User: The target is nuclear transport factor 2 from Anaeramoeba flamelloides: MTDFEEIGKEFLSFYYDTFDNNREGLADLYQEESMLTYNGEQFKGQESILKKLTGLQFESIQHQLNDYQSHPSLQDSVLVSACGTIFIDKNENGINFSQVFLLAPVQGSNSYFIYNDIFSLNLN

The starting nanobody, numbered sequentially along its chain, is: DVQLVESGGGLVQPGGSLRLSCAASESIASIKFLAWYRQGPGEQRELVAVINRDNNTTYADSVKGRFTISRDNAKNMVYLLMSNLRPEDTAVYYCNRLLSRPWGQGTQVTVSS

Predicted structure:
Amino acid sequence: MTDFEEIGKEFLSFYYDTFDNNREGLADLYQEESMLTYNGEQFKGQESILKKLTGLQFESIQHQLNDYQSHPSLQDSVLVSACGTIFIDKNENGINFSQVFLLAPVQGSNSYFIYNDIFSLNLN
Amino acid sequence: DVQLVESGGGLVQPGGSLRLSCAASESIASIKFLAWYRQGPGEQRELVAVINRDNNTTYADSVKGRFTISRDNAKNMVYLLMSNLRPEDTAVYYCNRLLSRPWGQGTQVTVSS
């Protein structure tokens, strides 16, 4: 497995585990230059993005990942694509989702942060 | 960049406990995410546990309730307390910043039945 494949897999595991168990723990993955589109609605910067994610109305959520892909991208970034199903409040009827992340290197560090985040529910 | 060195591995019987240590060359107080990973024989490296600056923790399902990650910013140390160890926990364990490279030497944990 190449570095970008390992980074993508590691990131998705951490992201969805943290999202499902303690969304506040995602804060430090986003920075001022980060942008989130959530079902067509745009948010920029760590504070705005976390306010959206922590403001989602449910008692429980579980992301079930069905497939993912990772590509190396410009300026040593990693493009990560994921799709799967979300189960809200333990409802047996899940909702399909797709999500794309662009992970950018943190300056002065050998680590990554979320530069772009595009989340879409697939309402069929 | 900070260097992280793993230690504390060894041979342990199933059901036993072991504490791994990760010594940092510089202050870890400002590091947002510190993590333990493991790689078993012929397997891909997997994320085991993460701790952030506020001591929020995240664990892989396979170790929840058995492993505890902690950080001691005063000593520049990260720990992994492993209890109720199983043969499938046998791996080389690595400490790193989340999503960071390169990897250290790691420390071998062997759970022998």
């Amino acid at each position: 497995m190449t570095d970008f494949e390992e980074i993508g897999k590691e990131f998705l595991s951490f992201y969805y585990d943290t999202f499902d168990n303690n969304r506040e723990g995602l804060a430090d993955l986003y920075q001022e230059e980060s942008m989130l589109t959530y079902n067509g609605e745009q948010f920029k910067g760590q504070e705005s993005i976390l306010k959206k994610l922590t403001g989602l109305q449910f008692e429980s959520i579980q992301h079930q990942l069905n497939d993912y892909q990772s590509h190396p991208s410009l300026q040593d970034s990693v493009l990560v694509s994921a799709c799967g199903t979300i189960f809200i409040d333990k409802n047996e009827n899940g909702i399909n989702f797709s999500q794309v992340f662009l992970l950018a290197p943190v300056q002065g560090s050998n680590s990554y942060f979320i530069y772009n985040d595009i989340f879409s529910l697939n309402l069929n | 960049d900070v260097q992280l060195v793993e230690s504390g591995g060894g041979l342990v019987q199933p059901g036993g406990s072991l504490r791994l240590s990760c010594a940092a060359s510089e202050s870890i107080a400002s590091i947002k995410f510190l993590a333990w990973y493991r790689q078993g024989p012929g397997e891909q490296r997997e994320l085991v546990a993460v701790i952030n600056r506020d001591n929020n923790t995240t664990y892989a399902d396979s170790v929840k309730g058995r492993f505890t990650i902690s950080r001691d910013n005063a000593k520049n140390m990260v720990y992994l307390l492993m209890s109720n160890l199983r043969p499938e926990d046998t791996a080389v364990y690595y400490c790193n910043r989340l999503l960071s490279r390169p990897w250290g030497q790691g420390t071998q944990v062997t759970v022998s039945s």

All structures and outcomes here come from computation, not from experiment.

What do the binder mutations p.Phe33Tyr in CDR1 and p.Ser100Gly in CDR3 do?

Expert: They give a predicted gain and become the working design. Tyr33 still packs against target Phe14, Asp28 and Leu29, and adds hydrogen bonds to the backbone of Gly25 and Asp28. Gly100 gives up serine's hydrogen bond to target Asn110 and contact with Ser111. The new hydroxyl plausibly helps, though neither mutation is tested alone.

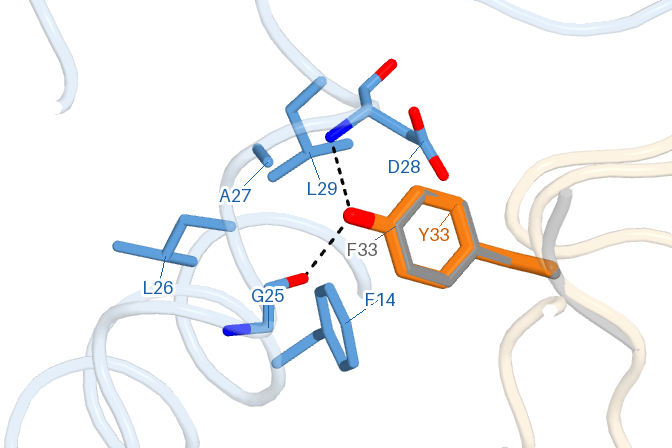
Binder p.Phe33Tyr beside target Phe14 and Gly25 to Leu29, with the old side chain gray, the new one orange and target residues blue. In every panel, a dashed line is a polar contact in that particular model; only those that persist from model to model count as bonds in the text.

User: What about p.Thr58Ser in CDR2?

Expert: The modelled interface deteriorates, so Thr58 stays. Threonine hydrogen-bonds to target Thr18, whereas serine bonds to Asp17 and touches Phe14. Threonine's methyl may hold the hydroxyl in a better orientation.

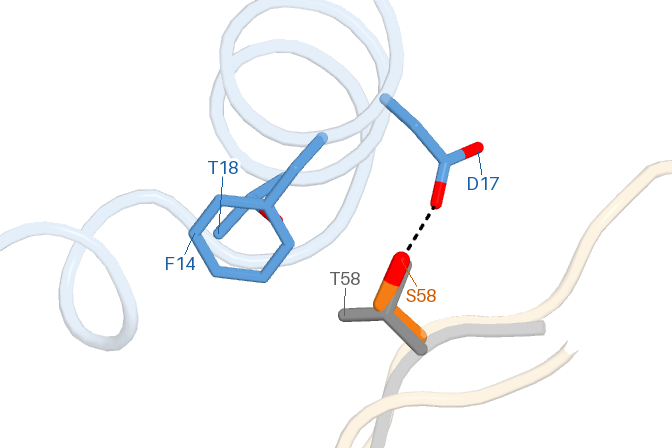
Binder p.Thr58Ser with target Phe14, Asp17 and Thr18.

User: Next is p.Lys32Tyr in CDR1.

Expert: That is a large predicted loss. Both side chains rest against target Asp28, so the contacts leave the result unexplained.

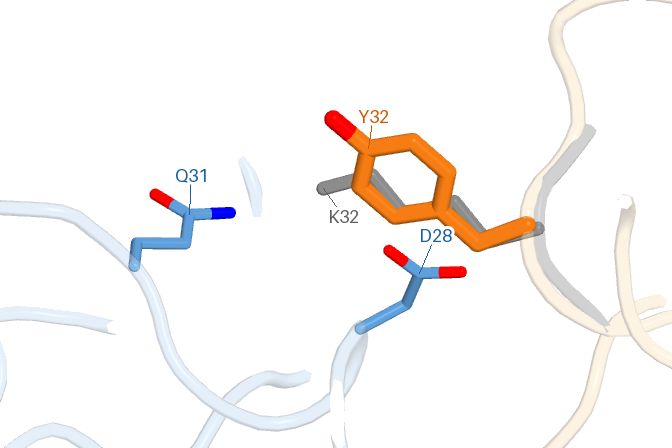
Binder p.Lys32Tyr with target Asp28 and Gln31.

User: How does p.Leu99Lys in CDR3 fare?

Expert: It is computed to be strongly unfavorable, with no reliable placement of the binder. Leu99 nestles among target Ile7, Glu10, Phe11 and Tyr112, a largely nonpolar site where burying a charge is probably costly.

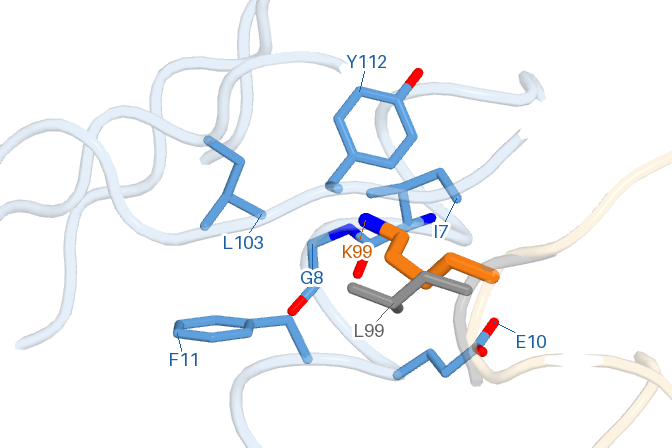
Binder p.Leu99Lys, overlaid on the earlier pose, with target Ile7, Glu10, Phe11 and Tyr112.

User: And p.Val50Leu in CDR2?

Expert: The modelled interface deteriorates sharply. Val50 lies against target Phe14, while the leucine variant has no dependable pose. Both are hydrophobic, so size or shape seems to matter.

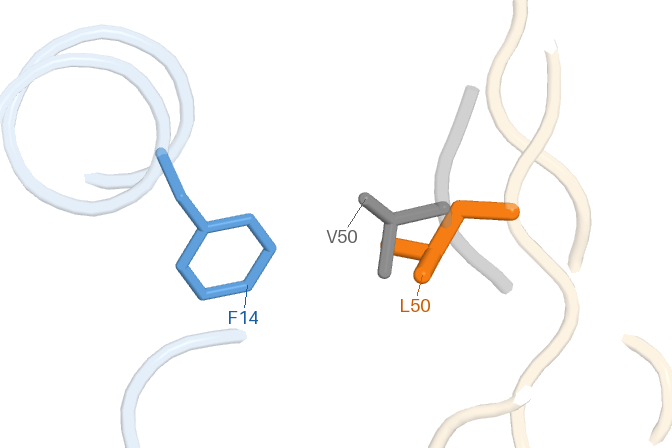
Binder p.Val50Leu with target Phe14.

User: What happens with p.Leu98Ser and p.Arg101Tyr in CDR3?

Expert: A large loss is predicted, and the pose becomes uncertain. Leu98 covers target Phe14, and Arg101 forms salt bridges with Asp3, Glu6 and Glu10. The pair removes both nonpolar bulk and a complementary charge, so either could be responsible.

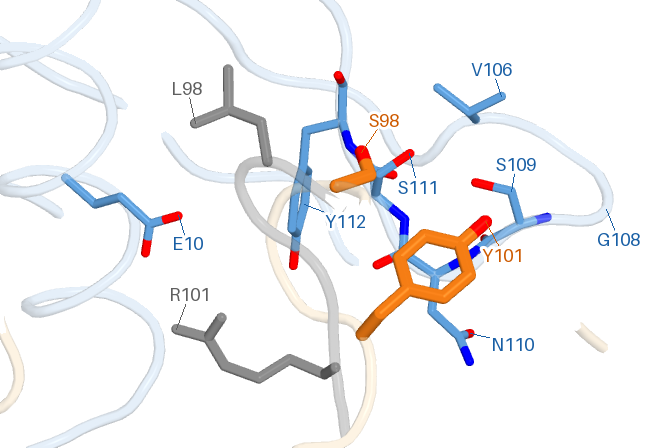
Binder p.Leu98Ser and p.Arg101Tyr, overlaid on the earlier pose, with target Glu10 and Gly108 to Tyr112.

User: The next round combines p.Arg53Ala in CDR2 with p.Gly100Ala.

Expert: This is computed to be unfavorable. Ala53 cannot replace arginine's salt bridge to target Asp28, while Ala100, like glycine, only grazes Asn110. Binder Asp1 also loses its hydrogen bond to that asparagine. The missing salt bridge is a plausible cause.

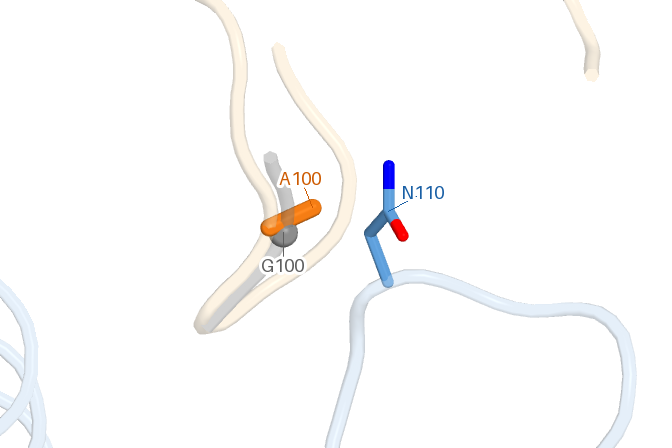
Binder p.Gly100Ala with target Asn110.

User: What about p.Lys32Pro with p.Asp54Gly in CDR2?

Expert: The modelled interface improves, and both join the working design. Pro32 touches target Asp28 as lysine does, and neither residue at binder position 54 makes a lasting contact. The contacts offer no explanation, though proline and glycine could alter loop shape.

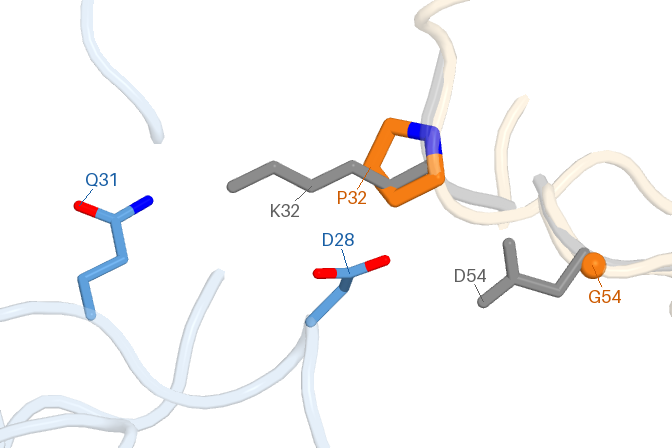
Binder p.Lys32Pro and p.Asp54Gly with target Asp28 and Gln31.

User: How does p.Leu98Phe do?

Expert: It brings a predicted gain and is carried forward. Phe98 keeps the contact with target Phe14 and the backbone hydrogen bond to Ser111, and also reaches Glu10 and Leu29. The broad ring likely fills this surface better. Binder Gln44, in the framework, now touches target Met1.

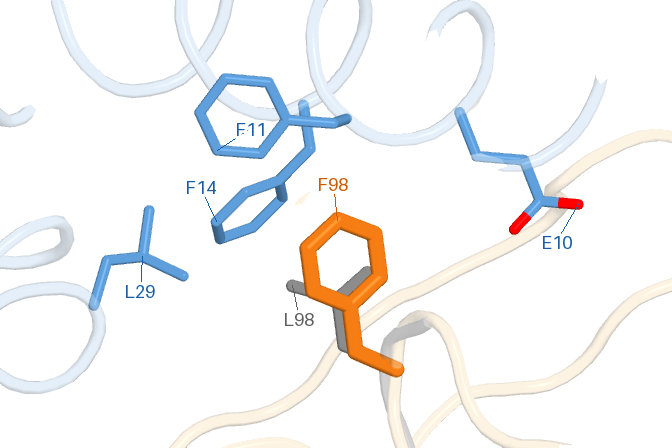
Binder p.Leu98Phe with target Glu10, Phe11, Phe14 and Leu29.

User: And p.Tyr33Trp with p.Arg53Asp?

Expert: Together they are computed to be very unfavorable, leaving no trustworthy pose. Tryptophan lacks the hydroxyl of Tyr33, which by now bonds to the target backbone at Gly25, Asp28 and Leu29. Aspartate replaces the salt-bridge partner of target Asp28 with a like charge. Either could hurt.

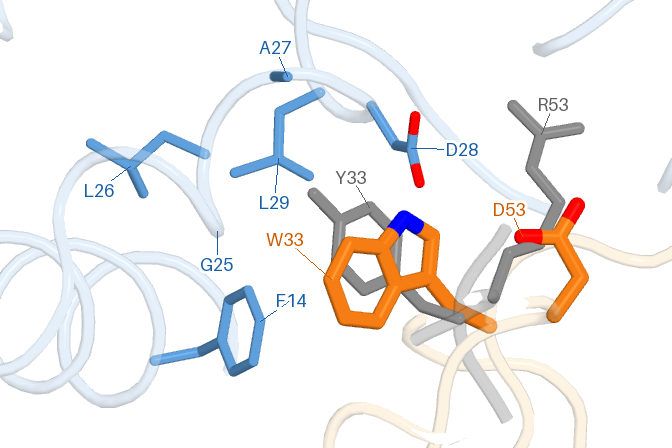
Binder p.Tyr33Trp and p.Arg53Asp with target Phe14 and Gly25 to Leu29.

User: What comes of p.Tyr33Phe with p.Gly100Glu?

Expert: The prediction is a large loss, with the binder's position unresolved. Phe33 lacks the hydroxyl, and glutamate adds bulk and charge where glycine skims target Asn110 and Ser111. Since the starting design docks with Phe33, glutamate may well contribute.

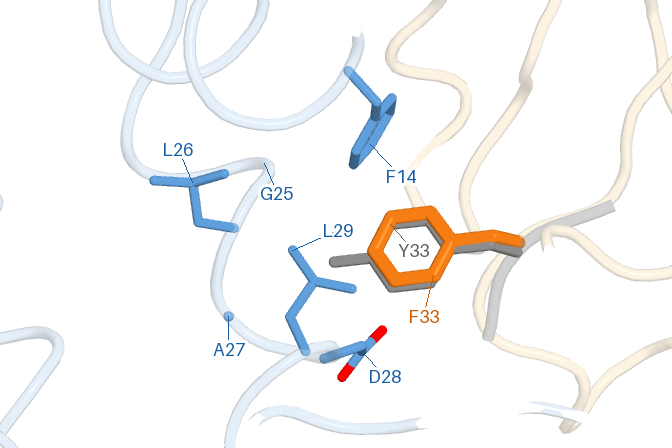
Binder p.Tyr33Phe with target Phe14 and Gly25 to Leu29.

User: Next are p.Val50Phe and p.Asn52Asp, both in CDR2.

Expert: The modelled interface deteriorates greatly. Phe50 still meets target Phe14, and Asp52, like asparagine, hardly reaches Gly25. Binder Arg97 gains a hydrogen bond to target Ser109, while Gln44 leaves Met1. These shifts explain little, but crowding at position 50 would fit the leucine result too.

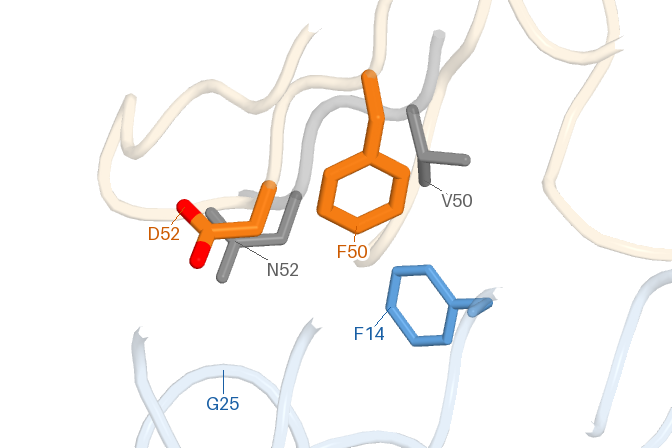
Binder p.Val50Phe and p.Asn52Asp with target Phe14 and Gly25.

User: What about p.Arg53Phe and p.Asn56His in the same loop?

Expert: They produce a predicted loss. His56 packs against and hydrogen-bonds to target Asn22, which asparagine only brushes, but Phe53 merely leans on Asp28. The new contact apparently fails to make up for the salt bridge.

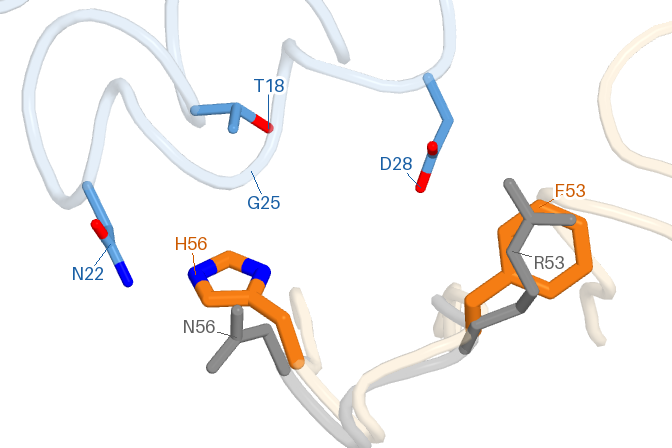
Binder p.Arg53Phe and p.Asn56His with target Thr18, Asn22, Gly25 and Asp28.

User: How do p.Tyr33His and p.Phe98Leu fare?

Expert: The pair is computed to be highly unfavorable. His33 still touches target Asp28 and Leu29, but loses Phe14 and bonds only to the Gly25 backbone. Leu98 retains only Phe14, reversing an earlier gain. Both smaller residues probably leave this patch underfilled, and a hydrogen bond from binder Gln44 to target Lys9 does not compensate.

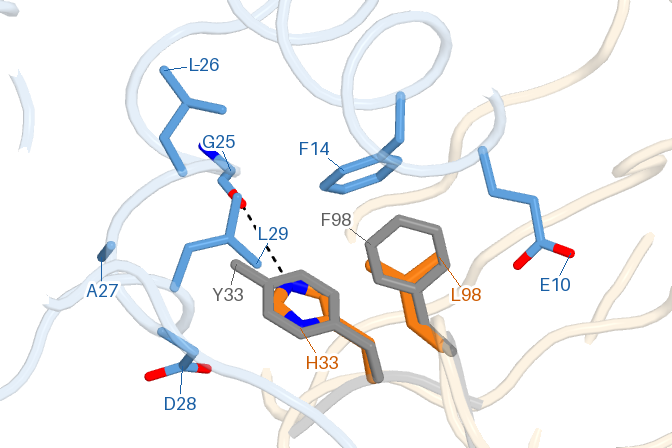
Binder p.Tyr33His and p.Phe98Leu with target Glu10, Phe14 and Gly25 to Leu29.

User: And p.Asn52Leu with p.Arg97Lys in CDR3?

Expert: Here the modelled interface improves, and both enter the working design. Leu52 packs on target Phe14 and Gly25, extending the nonpolar cover. Lys97 trades arginine's packing against target Ser109 and Ser111 for a hydrogen bond to Ser109. Their contributions cannot be separated.

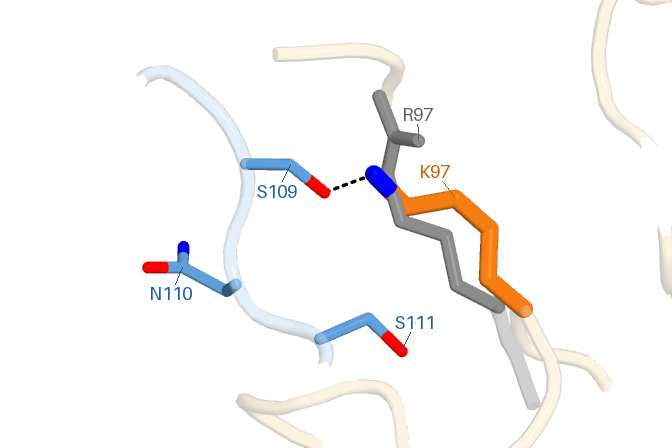
Binder p.Arg97Lys with target Ser109, Asn110 and Ser111.

User: What do p.Leu99Val and p.Arg101Glu do?

Expert: They cause a large predicted loss, and no convincing pose emerges. Valine may be too short for leucine's site by target Ile7 and Phe11, while glutamate would face three acidic target residues that arginine pairs with.

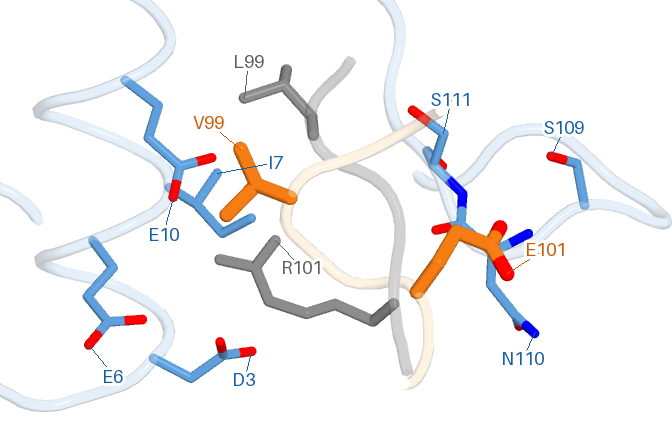
Binder p.Leu99Val and p.Arg101Glu, overlaid on the earlier pose, with target Asp3, Glu6, Ile7 and Glu10.

User: What about p.Arg101Tyr alone?

Expert: It is computed to be strongly unfavorable. Tyr101 keeps its backbone hydrogen bonds to target Asn110 and packs on Asn110 and Tyr112, but all three salt bridges vanish. In the binder's framework, Arg45 picks up target Glu6 and Tyr37 loses its hydrogen bond to Glu10. This points to positive charge as a key feature of position 101.

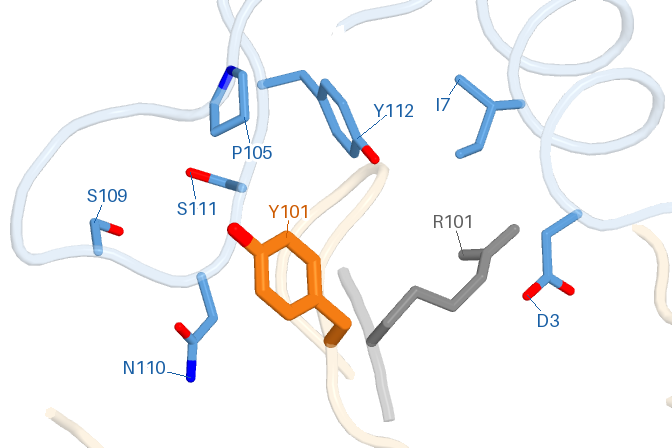
Binder p.Arg101Tyr with target Asp3, Ile7, Asn110 and Tyr112.

User: Next is p.Tyr33Arg with p.Leu99Val.

Expert: The modelled interface deteriorates severely, with no settled pose. Arginine replaces the ring against target Phe14 and Leu29 with a flexible, charged chain, and valine shortens the reach toward Phe11. Either may weaken the packing.

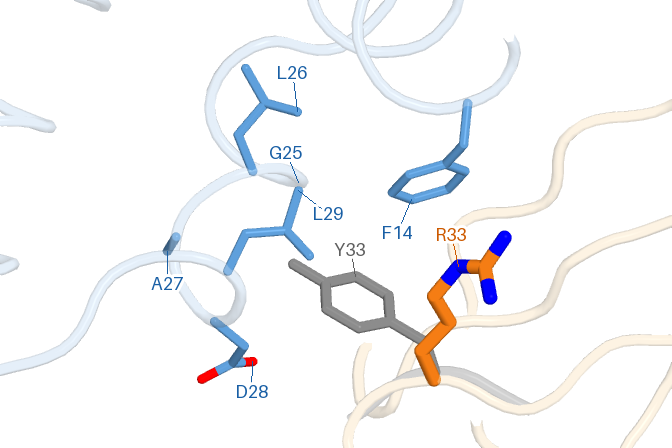
Binder p.Tyr33Arg, overlaid on the earlier pose, with target Phe14 and Gly25 to Leu29.

User: And p.Phe98Ile with p.Gly100Ser?

Expert: The result is a predicted loss. Ile98 keeps only target Phe14, while Ser100 hydrogen-bonds to Ser111. Binder Leu52 slips off Phe14 and Arg101 packs less against Asp3, although Arg45 pairs with Glu6 and the Leu99 backbone bonds to Glu10. The added polar contacts seem not to offset the lost packing.

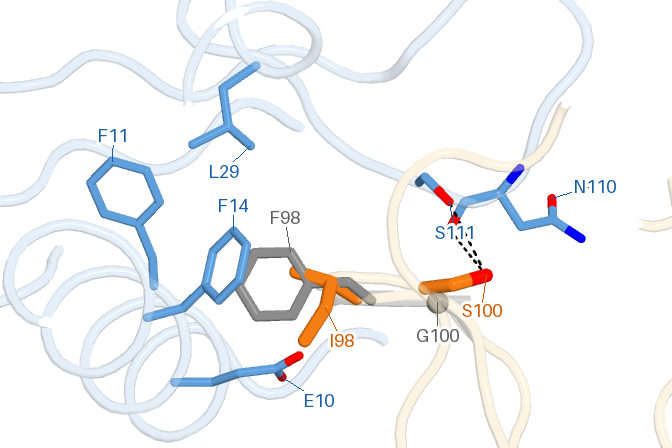
Binder p.Phe98Ile and p.Gly100Ser with target Glu10, Phe14, Leu29 and Ser111.

User: Which design is best overall?

Expert: It is the working design, carrying p.Lys32Pro, p.Phe33Tyr, p.Asn52Leu, p.Asp54Gly, p.Arg97Lys, p.Leu98Phe and p.Ser100Gly. Its interface is confidently modelled and shows a large predicted gain over the start. Its sequence is: DVQLVESGGGLVQPGGSLRLSCAASESIASIPYLAWYRQGPGEQRELVAVILRGNNTTYADSVKGRFTISRDNAKNMVYLLMSNLRPEDTAVYYCNKFLGRPWGQGTQVTVSS

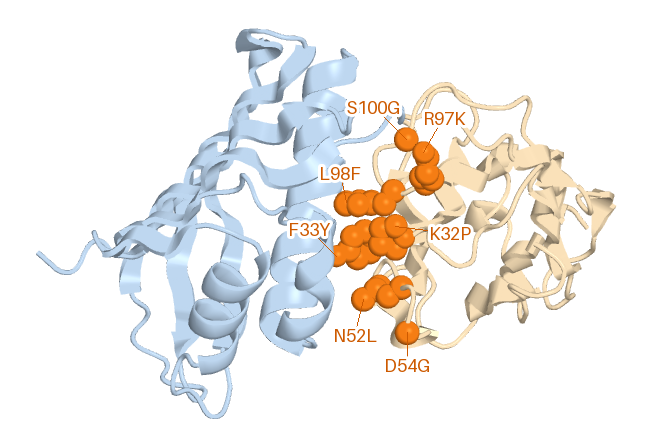
The final complex, with the target pale blue, the binder pale orange and side chains that differ from the start as orange spheres.

User: What does this target want from a binder?

Expert: The predictions favor close nonpolar packing around target Phe14 from binder Tyr33, Val50, Leu52 and Phe98, with the Tyr33 hydroxyl reaching the target backbone. Leu99 suits the site by target Ile7, Phe11 and Tyr112. Positive charge is favored opposite the target's acids, with binder Arg101 facing Asp3, Glu6 and Glu10, and Arg53 facing Asp28. Binder Thr58 is preferred to serine, while Pro32, Gly54, Lys97 and Gly100 are supported only in combinations.

The predictions argue against tyrosine at binder position 32, larger residues at 50, smaller ones at 98 and lysine at 99. Every variant that gives up Tyr33, Arg53 or Arg101 also fares worse, though only the arginine at 101 is replaced on its own.